User: The target is an SRPBCC family protein from a Nitrososphaerota archaeon: MPTFERSIEIAASPETVWKIAADPSLIPKVFPDVISVTTDRPGLAQVGQKVTVTAKVAGRRVQATTENTEVIPNKKLVLKQLPGGFMKTFVSTYTFEPANKGTRMTSKAEYEASAGYLGKFLSVLVVNRTVKKNLELSVKNVKELAELKELPASKSG

The starting design is a 91-residue minibinder: DPLPDVPESDEDFRGFMEALREVAADHAPPGFDASTSEVRPGVYRLAASRRHPDGSRTPVVAIDVAREDAYQPEMGGRFMNFLDAVKRAAQ

Predicted structure:
Amino acid sequence: MPTFERSIEIAASPETVWKIAADPSLIPKVFPDVISVTTDRPGLAQVGQKVTVTAKVAGRRVQATTENTEVIPNKKLVLKQLPGGFMKTFVSTYTFEPANKGTRMTSKAEYEASAGYLGKFLSVLVVNRTVKKNLELSVKNVKELAELKELPASKSG
Amino acid sequence: DPLPDVPESDEDFRGFMEALREVAADHAPPGFDASTSEVRPGVYRLAASRRHPDGSRTPVVAIDVAREDAYQPEMGGRFMNFLDAVKRAAQ
Repeated sequence: MPTFERSIEIAASPETVWKIAADPSLIPKVFPDVISVTTDRPGLAQVGQKVTVTAKVAGRRVQATTENTEVIPNKKLVLKQLPGGFMKTFVSTYTFEPANKGTRMTSKAEYEASAGYLGKFLSVLVVNRTVKKNLELSVKNVKELAELKELPASKSG
Repeated sequence: DPLPDVPESDEDFRGFMEALREVAADHAPPGFDASTSEVRPGVYRLAASRRHPDGSRTPVVAIDVAREDAYQPEMGGRFMNFLDAVKRAAQ
């Protein structure tokens, strides 16, 4: 079962990073290929919250719904794709650990591609690249958003 | 959701070819670039080029993919043959 993992150091508190990474409304800013997001309940990540994303992958519009299976505020988020989604199986784990005066965020994906209509082999290659790209961009984008949010501008805004 | 037999738009076809380019770039030996270009309406060329120290590039392998062929099962084998040819050119 393929896995892919990326870590990044973020100059923001775990609480600030969490407000970015665990907010479904920010998913299109964190994952550039995502076109739209809906949720079954509002707010930051909660156990049982379902998030449906529509994205474009390899020129194809895909939709997937995930469910949050573990939520420890400011520390850990685990989610899984529900049946009928883009992949055969998909589990994502995010952890947020204090690191000096900031946060080390780790994003891990455990997944299995569908033997899809592109042929089994090409589908696997495309999915692997997509997962790698998504993890790399997402941790970078969370860092940028969180560090911007950490800047002292709250009273002037 | 049933998948279409061919890309439904030029944008979808271009997105598919860009995904192949990205995979090729990830699997290319050091010193190689991957590129795509539309060589005629409805046909994209996926190419790998050796990058030289002076900044010039020498094309070494290319395949042309017609829109009608993009989603066909044979595309996987064609793409793998392309990757293998790039690796052989690097030896």

What is the site like?

Model: The target offers a basic stretch from K56 to R61, a hydrophobic patch around F121, L122, L125 and V126, and the charged R129 and K133. The binder's helix 1 lays F16, A19, L20 and V23 against nonpolar surface, flanked by salt bridges from E11, D12, E22 and D26. Its helix 2 adds F79 and M80. All structures and effects here come from computation, without experimental confirmation.

User: With the starting design as the reference, what does the binder mutant L3E+E22A+L83A do?

Model: It is predicted to be harmless, and the reference stays. Position 3 lets go of the target's R60 and Y117, and position 83 loses a marginal contact. A22 still rests against the target's R129 but cannot pair with K133, so that salt bridge appears dispensable.

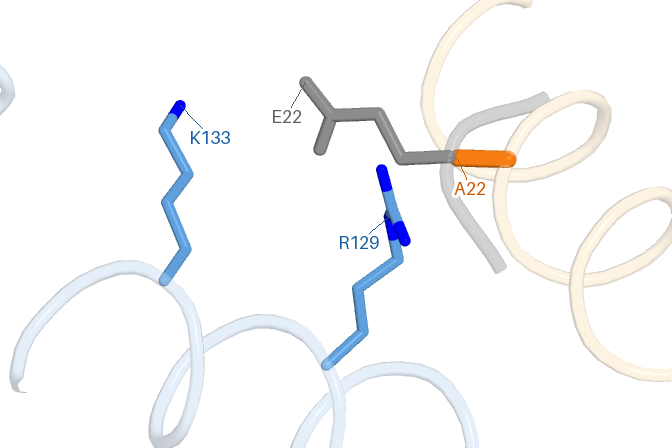
E22A near the target's R129 and K133, with the old side chain gray, the new one orange and target residues blue. Throughout, dashed lines are the polar contacts of just the one model drawn; the text counts only contacts that most of the models share.

User: What about L3M+D12Y+F16M?

Model: Predicted affinity is about the same, so nothing is kept. M3 preserves leucine's contacts, while M16 only grazes the target's L118. Y12 gives up the salt bridge to the target's K56 but lies along G59 through R61 and hydrogen-bonds to R61. Gains and losses may cancel.

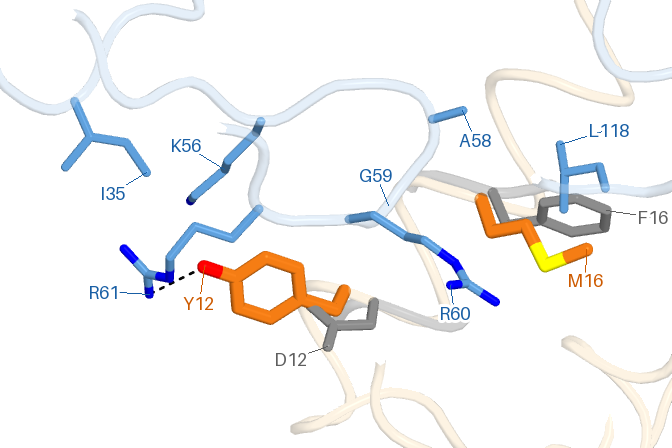
D12Y and F16M with the target's K56, A58 through R61, and L118.

User: And F16R+D26E?

Model: The pair is expected neither to help nor to hurt, and is not adopted. E26 keeps the salt bridge to the target's R129. R16 leaves the target's L118 and hydrogen-bonds to the A58 backbone, though close to the like-charged R60. The binder shifts, gaining backbone hydrogen bonds but losing its E11 salt bridge and some helix 2 packing.

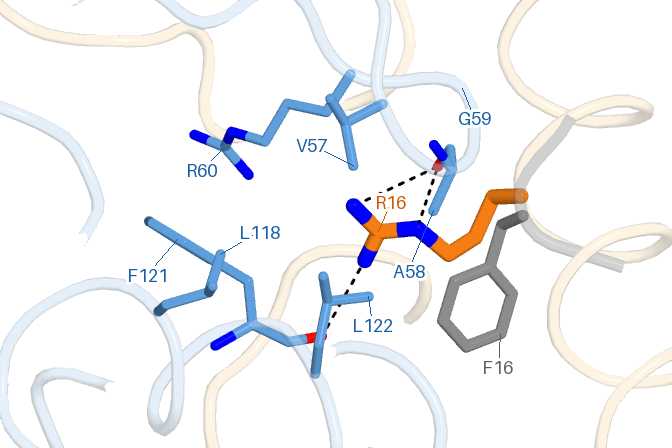
F16R among the target's A58, R60, L118 and L122.

User: How does E22T+V23L+Y71H fare?

Model: This mutant is expected to be a much weaker binder and is dropped. It has no reliable modelled placement, so its contacts are unknown. In the reference, the binder's V23 nestles among the target's L125, V126 and R129. A longer leucine may not fit there, although the other edits could also be responsible.

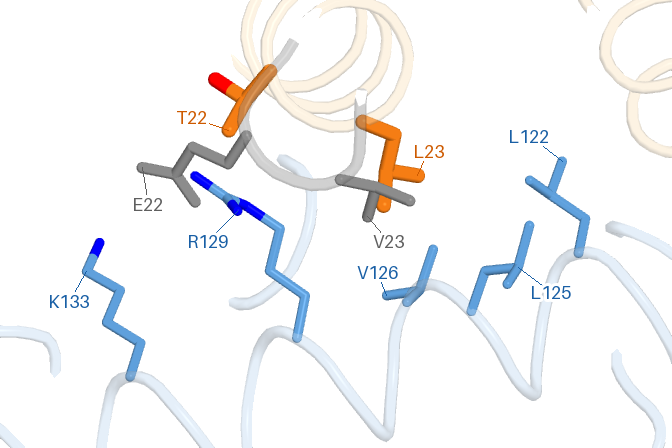
V23L and E22T beside the target's L125, V126, R129 and K133.

User: What happens with D12N+E22V+L83I?

Model: Predicted affinity is far lower, with no dependable complex, and the reference stands. The binder loses the acids that paired with the target's K56 and K133. Each was replaced earlier without a predicted cost, so losing both may matter, or the β-branched valine and isoleucine may strain the helices.

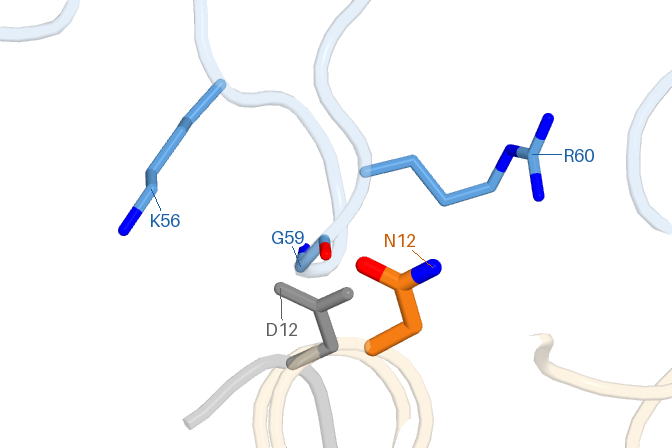
D12N near the target's K56, G59 and R60.

User: What is the prediction for F16P+E22K+V23N?

Model: The combination is predicted to be very harmful and is discarded. Its docking is uncertain, but each edit has a plausible cost. Proline can break helix 1, lysine faces the target's positive R129 and K133, and asparagine brings a polar amide to L125 and V126.

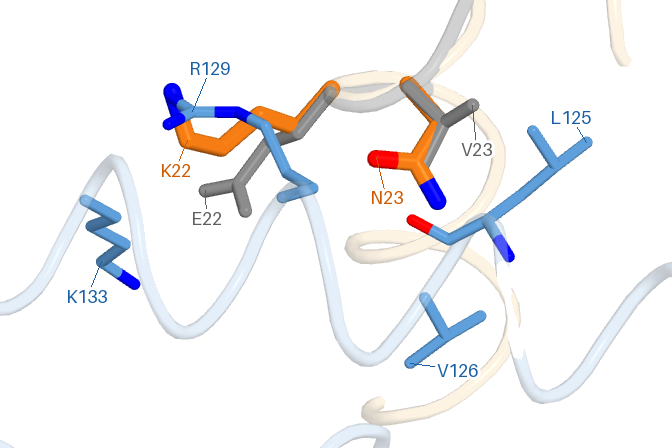
V23N and E22K laid onto the reference pose, near the target's L125, V126, R129 and K133.

User: And D12S+L20W+Y71F?

Model: Predicted affinity hardly moves, leaving the reference in place. S12 trades the salt bridge with the target's K56 for a hydrogen bond to the G59 backbone. W20 contacts the target's V126 instead of L122, and F71 settles against R60, which tyrosine only brushed. Meanwhile the binder's M80 loses the target's F121.

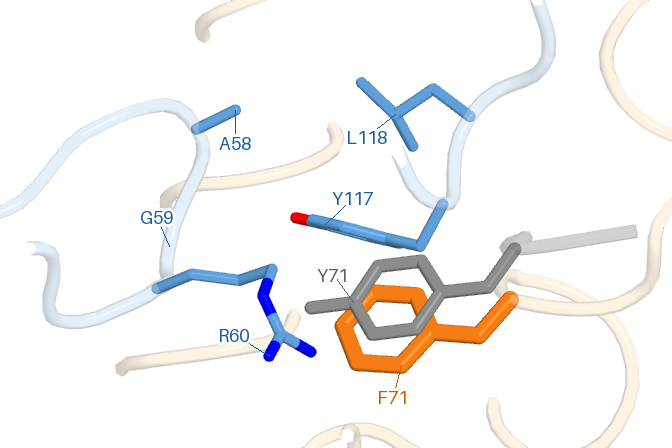
Y71F beside the target's G59, R60 and Y117.

User: What does D12F+E22Q+D26Q do?

Model: It is expected to hurt badly and is rejected. No trustworthy pose emerges. The edits remove the acids facing the target's K56, K133 and R129 all together, so the likely problem is lost charge complementarity with a basic site.

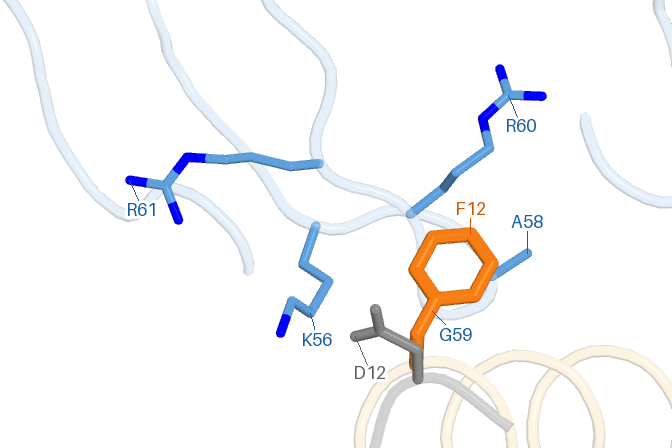
D12F laid onto the reference pose, by the target's K56, G59 and R61.

User: How about L3I+F16E+E22L?

Model: A much weaker binder is expected, so the reference holds. The new contacts cannot be read reliably. The binder's F16 lay against the target's L118, and methionine and arginine, both with long aliphatic stretches, were tolerated there. A carboxylate may suit that nonpolar spot poorly, though F16E is not isolated.

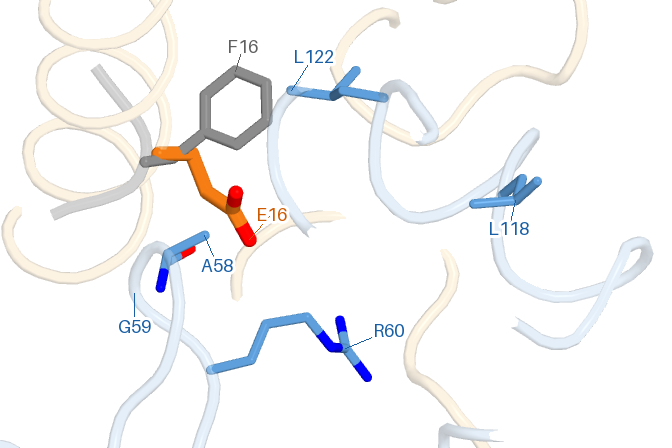
F16E near the target's A58, R60, L118 and L122.

User: What about V23S+G76Q?

Model: Predicted affinity falls sharply, the placement is unclear, and the mutant is set aside. Serine offers little to the target's L125 and V126, where valine fitted. The binder's G76 sits just by the target's L122, possibly with no room for glutamine. Either edit could account for the loss.

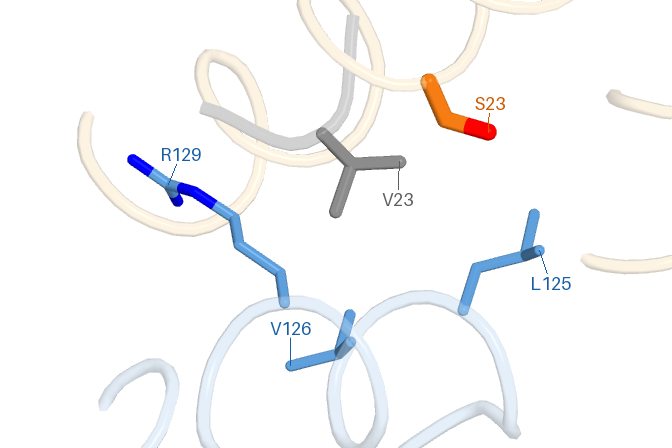
V23S facing the target's L125, V126 and R129.

User: And D5L+A19T?

Model: This mutant is expected to be a much stronger binder and becomes the reference. A19 touched only the target's A58, whereas T19 also reaches V126, and the binder's F16 now meets A58 too. Threonine plausibly fills a small gap between the two parts of the site. Position 5 has no consistent contact before or after, but removing its charge could contribute indirectly.

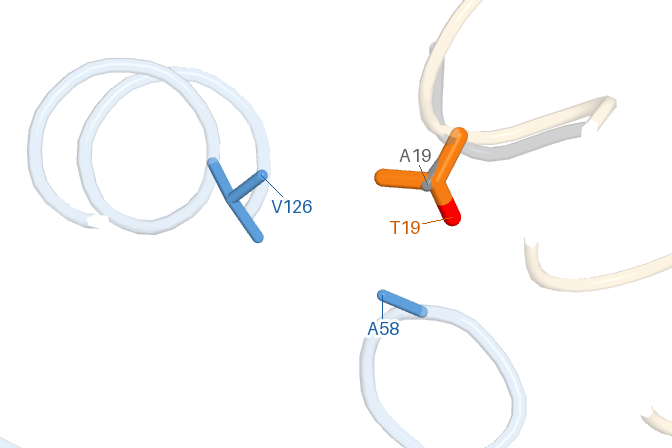
A19T between the target's A58 and V126.

User: On that reference, what does F16E+E22Q+L83M do?

Model: It is predicted to be strongly harmful and is not kept. No convincing complex forms in the prediction. Glutamate replaces a ring that covered the target's A58 and L118, and Q22 cannot form the K133 salt bridge. This echoes the earlier F16E mutant, but both also altered the binder's E22, so the cause stays uncertain.

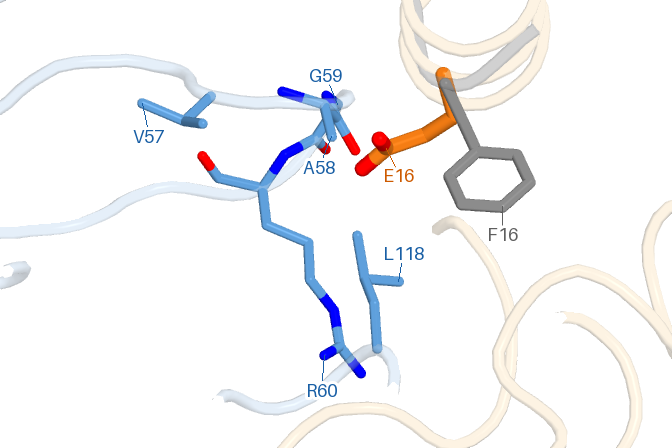
F16E laid onto the reference pose, near the target's A58, R60 and L118.

User: What about L20F+Y71F+F79H?

Model: Predicted affinity is higher, and these edits join the reference. F20 keeps the target's L122 and adds V126. F71 stays on the target's R60, now with a backbone hydrogen bond, and reaches F121. H79 exchanges packing on L122 for a hydrogen bond to the target's S123.

The binder also shifts. Its L3 meets the target's V62, and its P4 and E8 engage R61, while contacts with L118 and K133 lapse. Y71F appeared earlier in a neutral mutant, so the gain may depend on the combination.

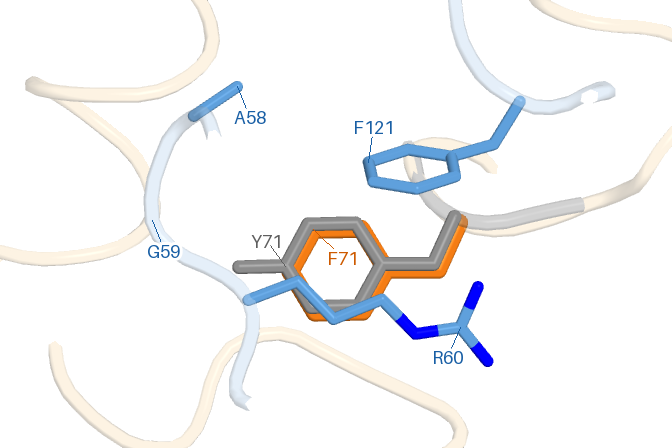
Y71F, with the old binder laid onto the new pose, near the target's R60 and F121.

User: How does E8M+G76L compare?

Model: It is expected to hurt severely, and the reference is unchanged. The mutant's position is unresolved. Methionine removes the binder's salt bridge to the target's R61. The binder's G76 hydrogen-bonds backbone to backbone with the target's K120 and F121, a close approach that leucine could obstruct. Crowding would fit the G76Q mutant too.

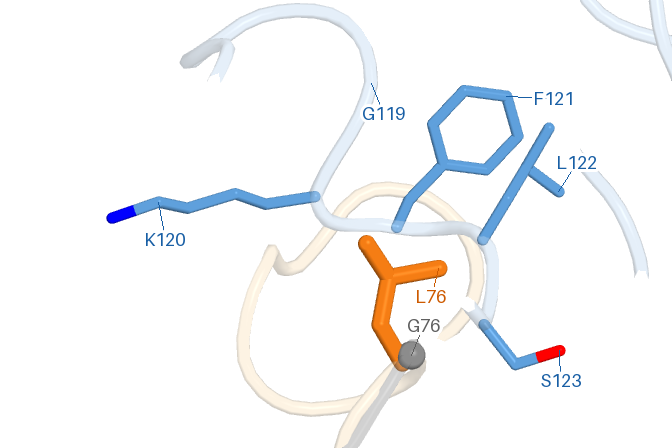
G76L laid onto the reference pose, beside the target's K120, F121 and L122.

User: And D26Y+F71Q+P73E?

Model: The result is expected to be a far weaker binder, with no credible pose, and is not carried forward. Y26 cannot form a salt bridge with the target's R129, Q71 lacks the ring that lay on R60 and F121, and E73 replaces a proline that rested against K120. Their shares of the loss cannot be separated.

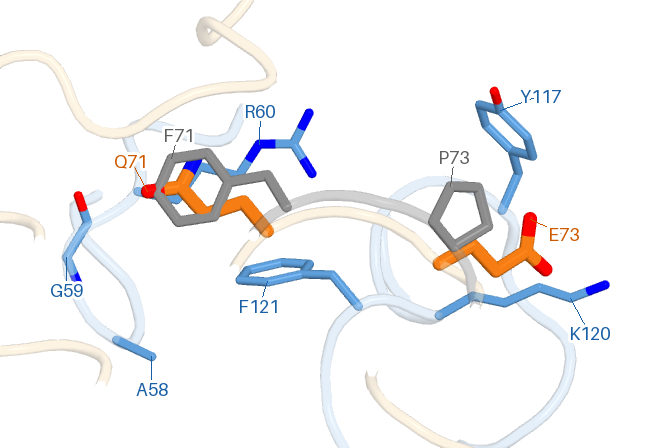
F71Q and P73E laid onto the reference pose, near the target's R60, K120 and F121.

User: What does L5E+D12G+F20Y do?

Model: Predicted affinity is much lower, so these edits are dropped. With the docking in doubt, only the reference offers clues. G12 forfeits the salt bridge to the target's K56 and may loosen helix 1, while Y20 brings a hydroxyl toward the nonpolar L122 and V126. E5 restores an acid where the binder originally had one.

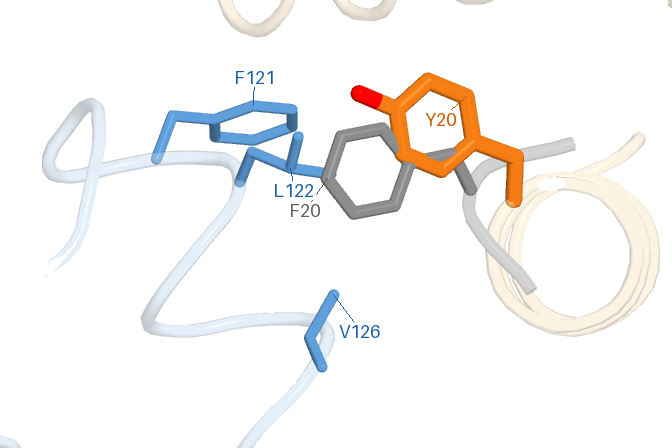
F20Y by the target's F121, L122 and V126.

User: What about F20L+E22Q?

Model: The pair is predicted to be harmless but no improvement, and the reference stays. L20 loses the target's L122 and only skims V126. Q22 replaces glutamate's salt bridge to the target's R129 with a hydrogen bond. Neither the ring at 20 nor the charge at 22 seems essential in this pose.

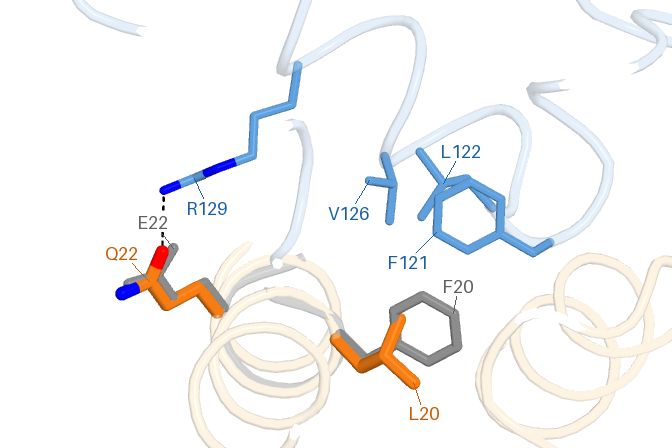
F20L and E22Q with the target's L122, V126 and R129.

User: Which design is best overall?

Model: D5L+A19T+L20F+Y71F+F79H has far higher predicted affinity than the start, with a confidently modelled interface: DPLPLVPESDEDFRGFMETFREVAADHAPPGFDASTSEVRPGVYRLAASRRHPDGSRTPVVAIDVAREDAFQPEMGGRHMNFLDAVKRAAQ

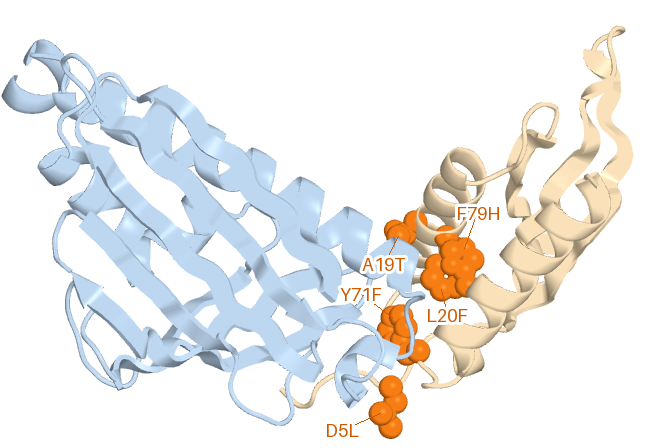
The final complex, with the target pale blue, the binder pale orange and side chains that differ from the start as orange spheres.

User: What does this target want from a binder?

Model: The predictions favor a closely fitted, largely nonpolar face on helix 1: phenylalanine at 16 against the target's A58 and F121, threonine at 19 spanning A58 and V126, a hydrophobic residue at 20, and valine at 23 among L125, V126 and R129. Elsewhere on the binder, they favor phenylalanine at 71, glycine at 76 for close backbone contact, histidine at 79 toward the target's S123, and methionine at 80 against V124 and L125.

Around that core, acids at binder positions 8, 12, 22 and 26 complement the target's R61, K56 and R129. Positions 12 and 22 tolerate some substitutions, but every mutant without an acid at 26 has much lower predicted affinity.

The predictions argue against removing several acids at once, replacing V23 or G76, and putting glutamate or proline at 16. Because edits always came in groups, each single-position preference remains an inference.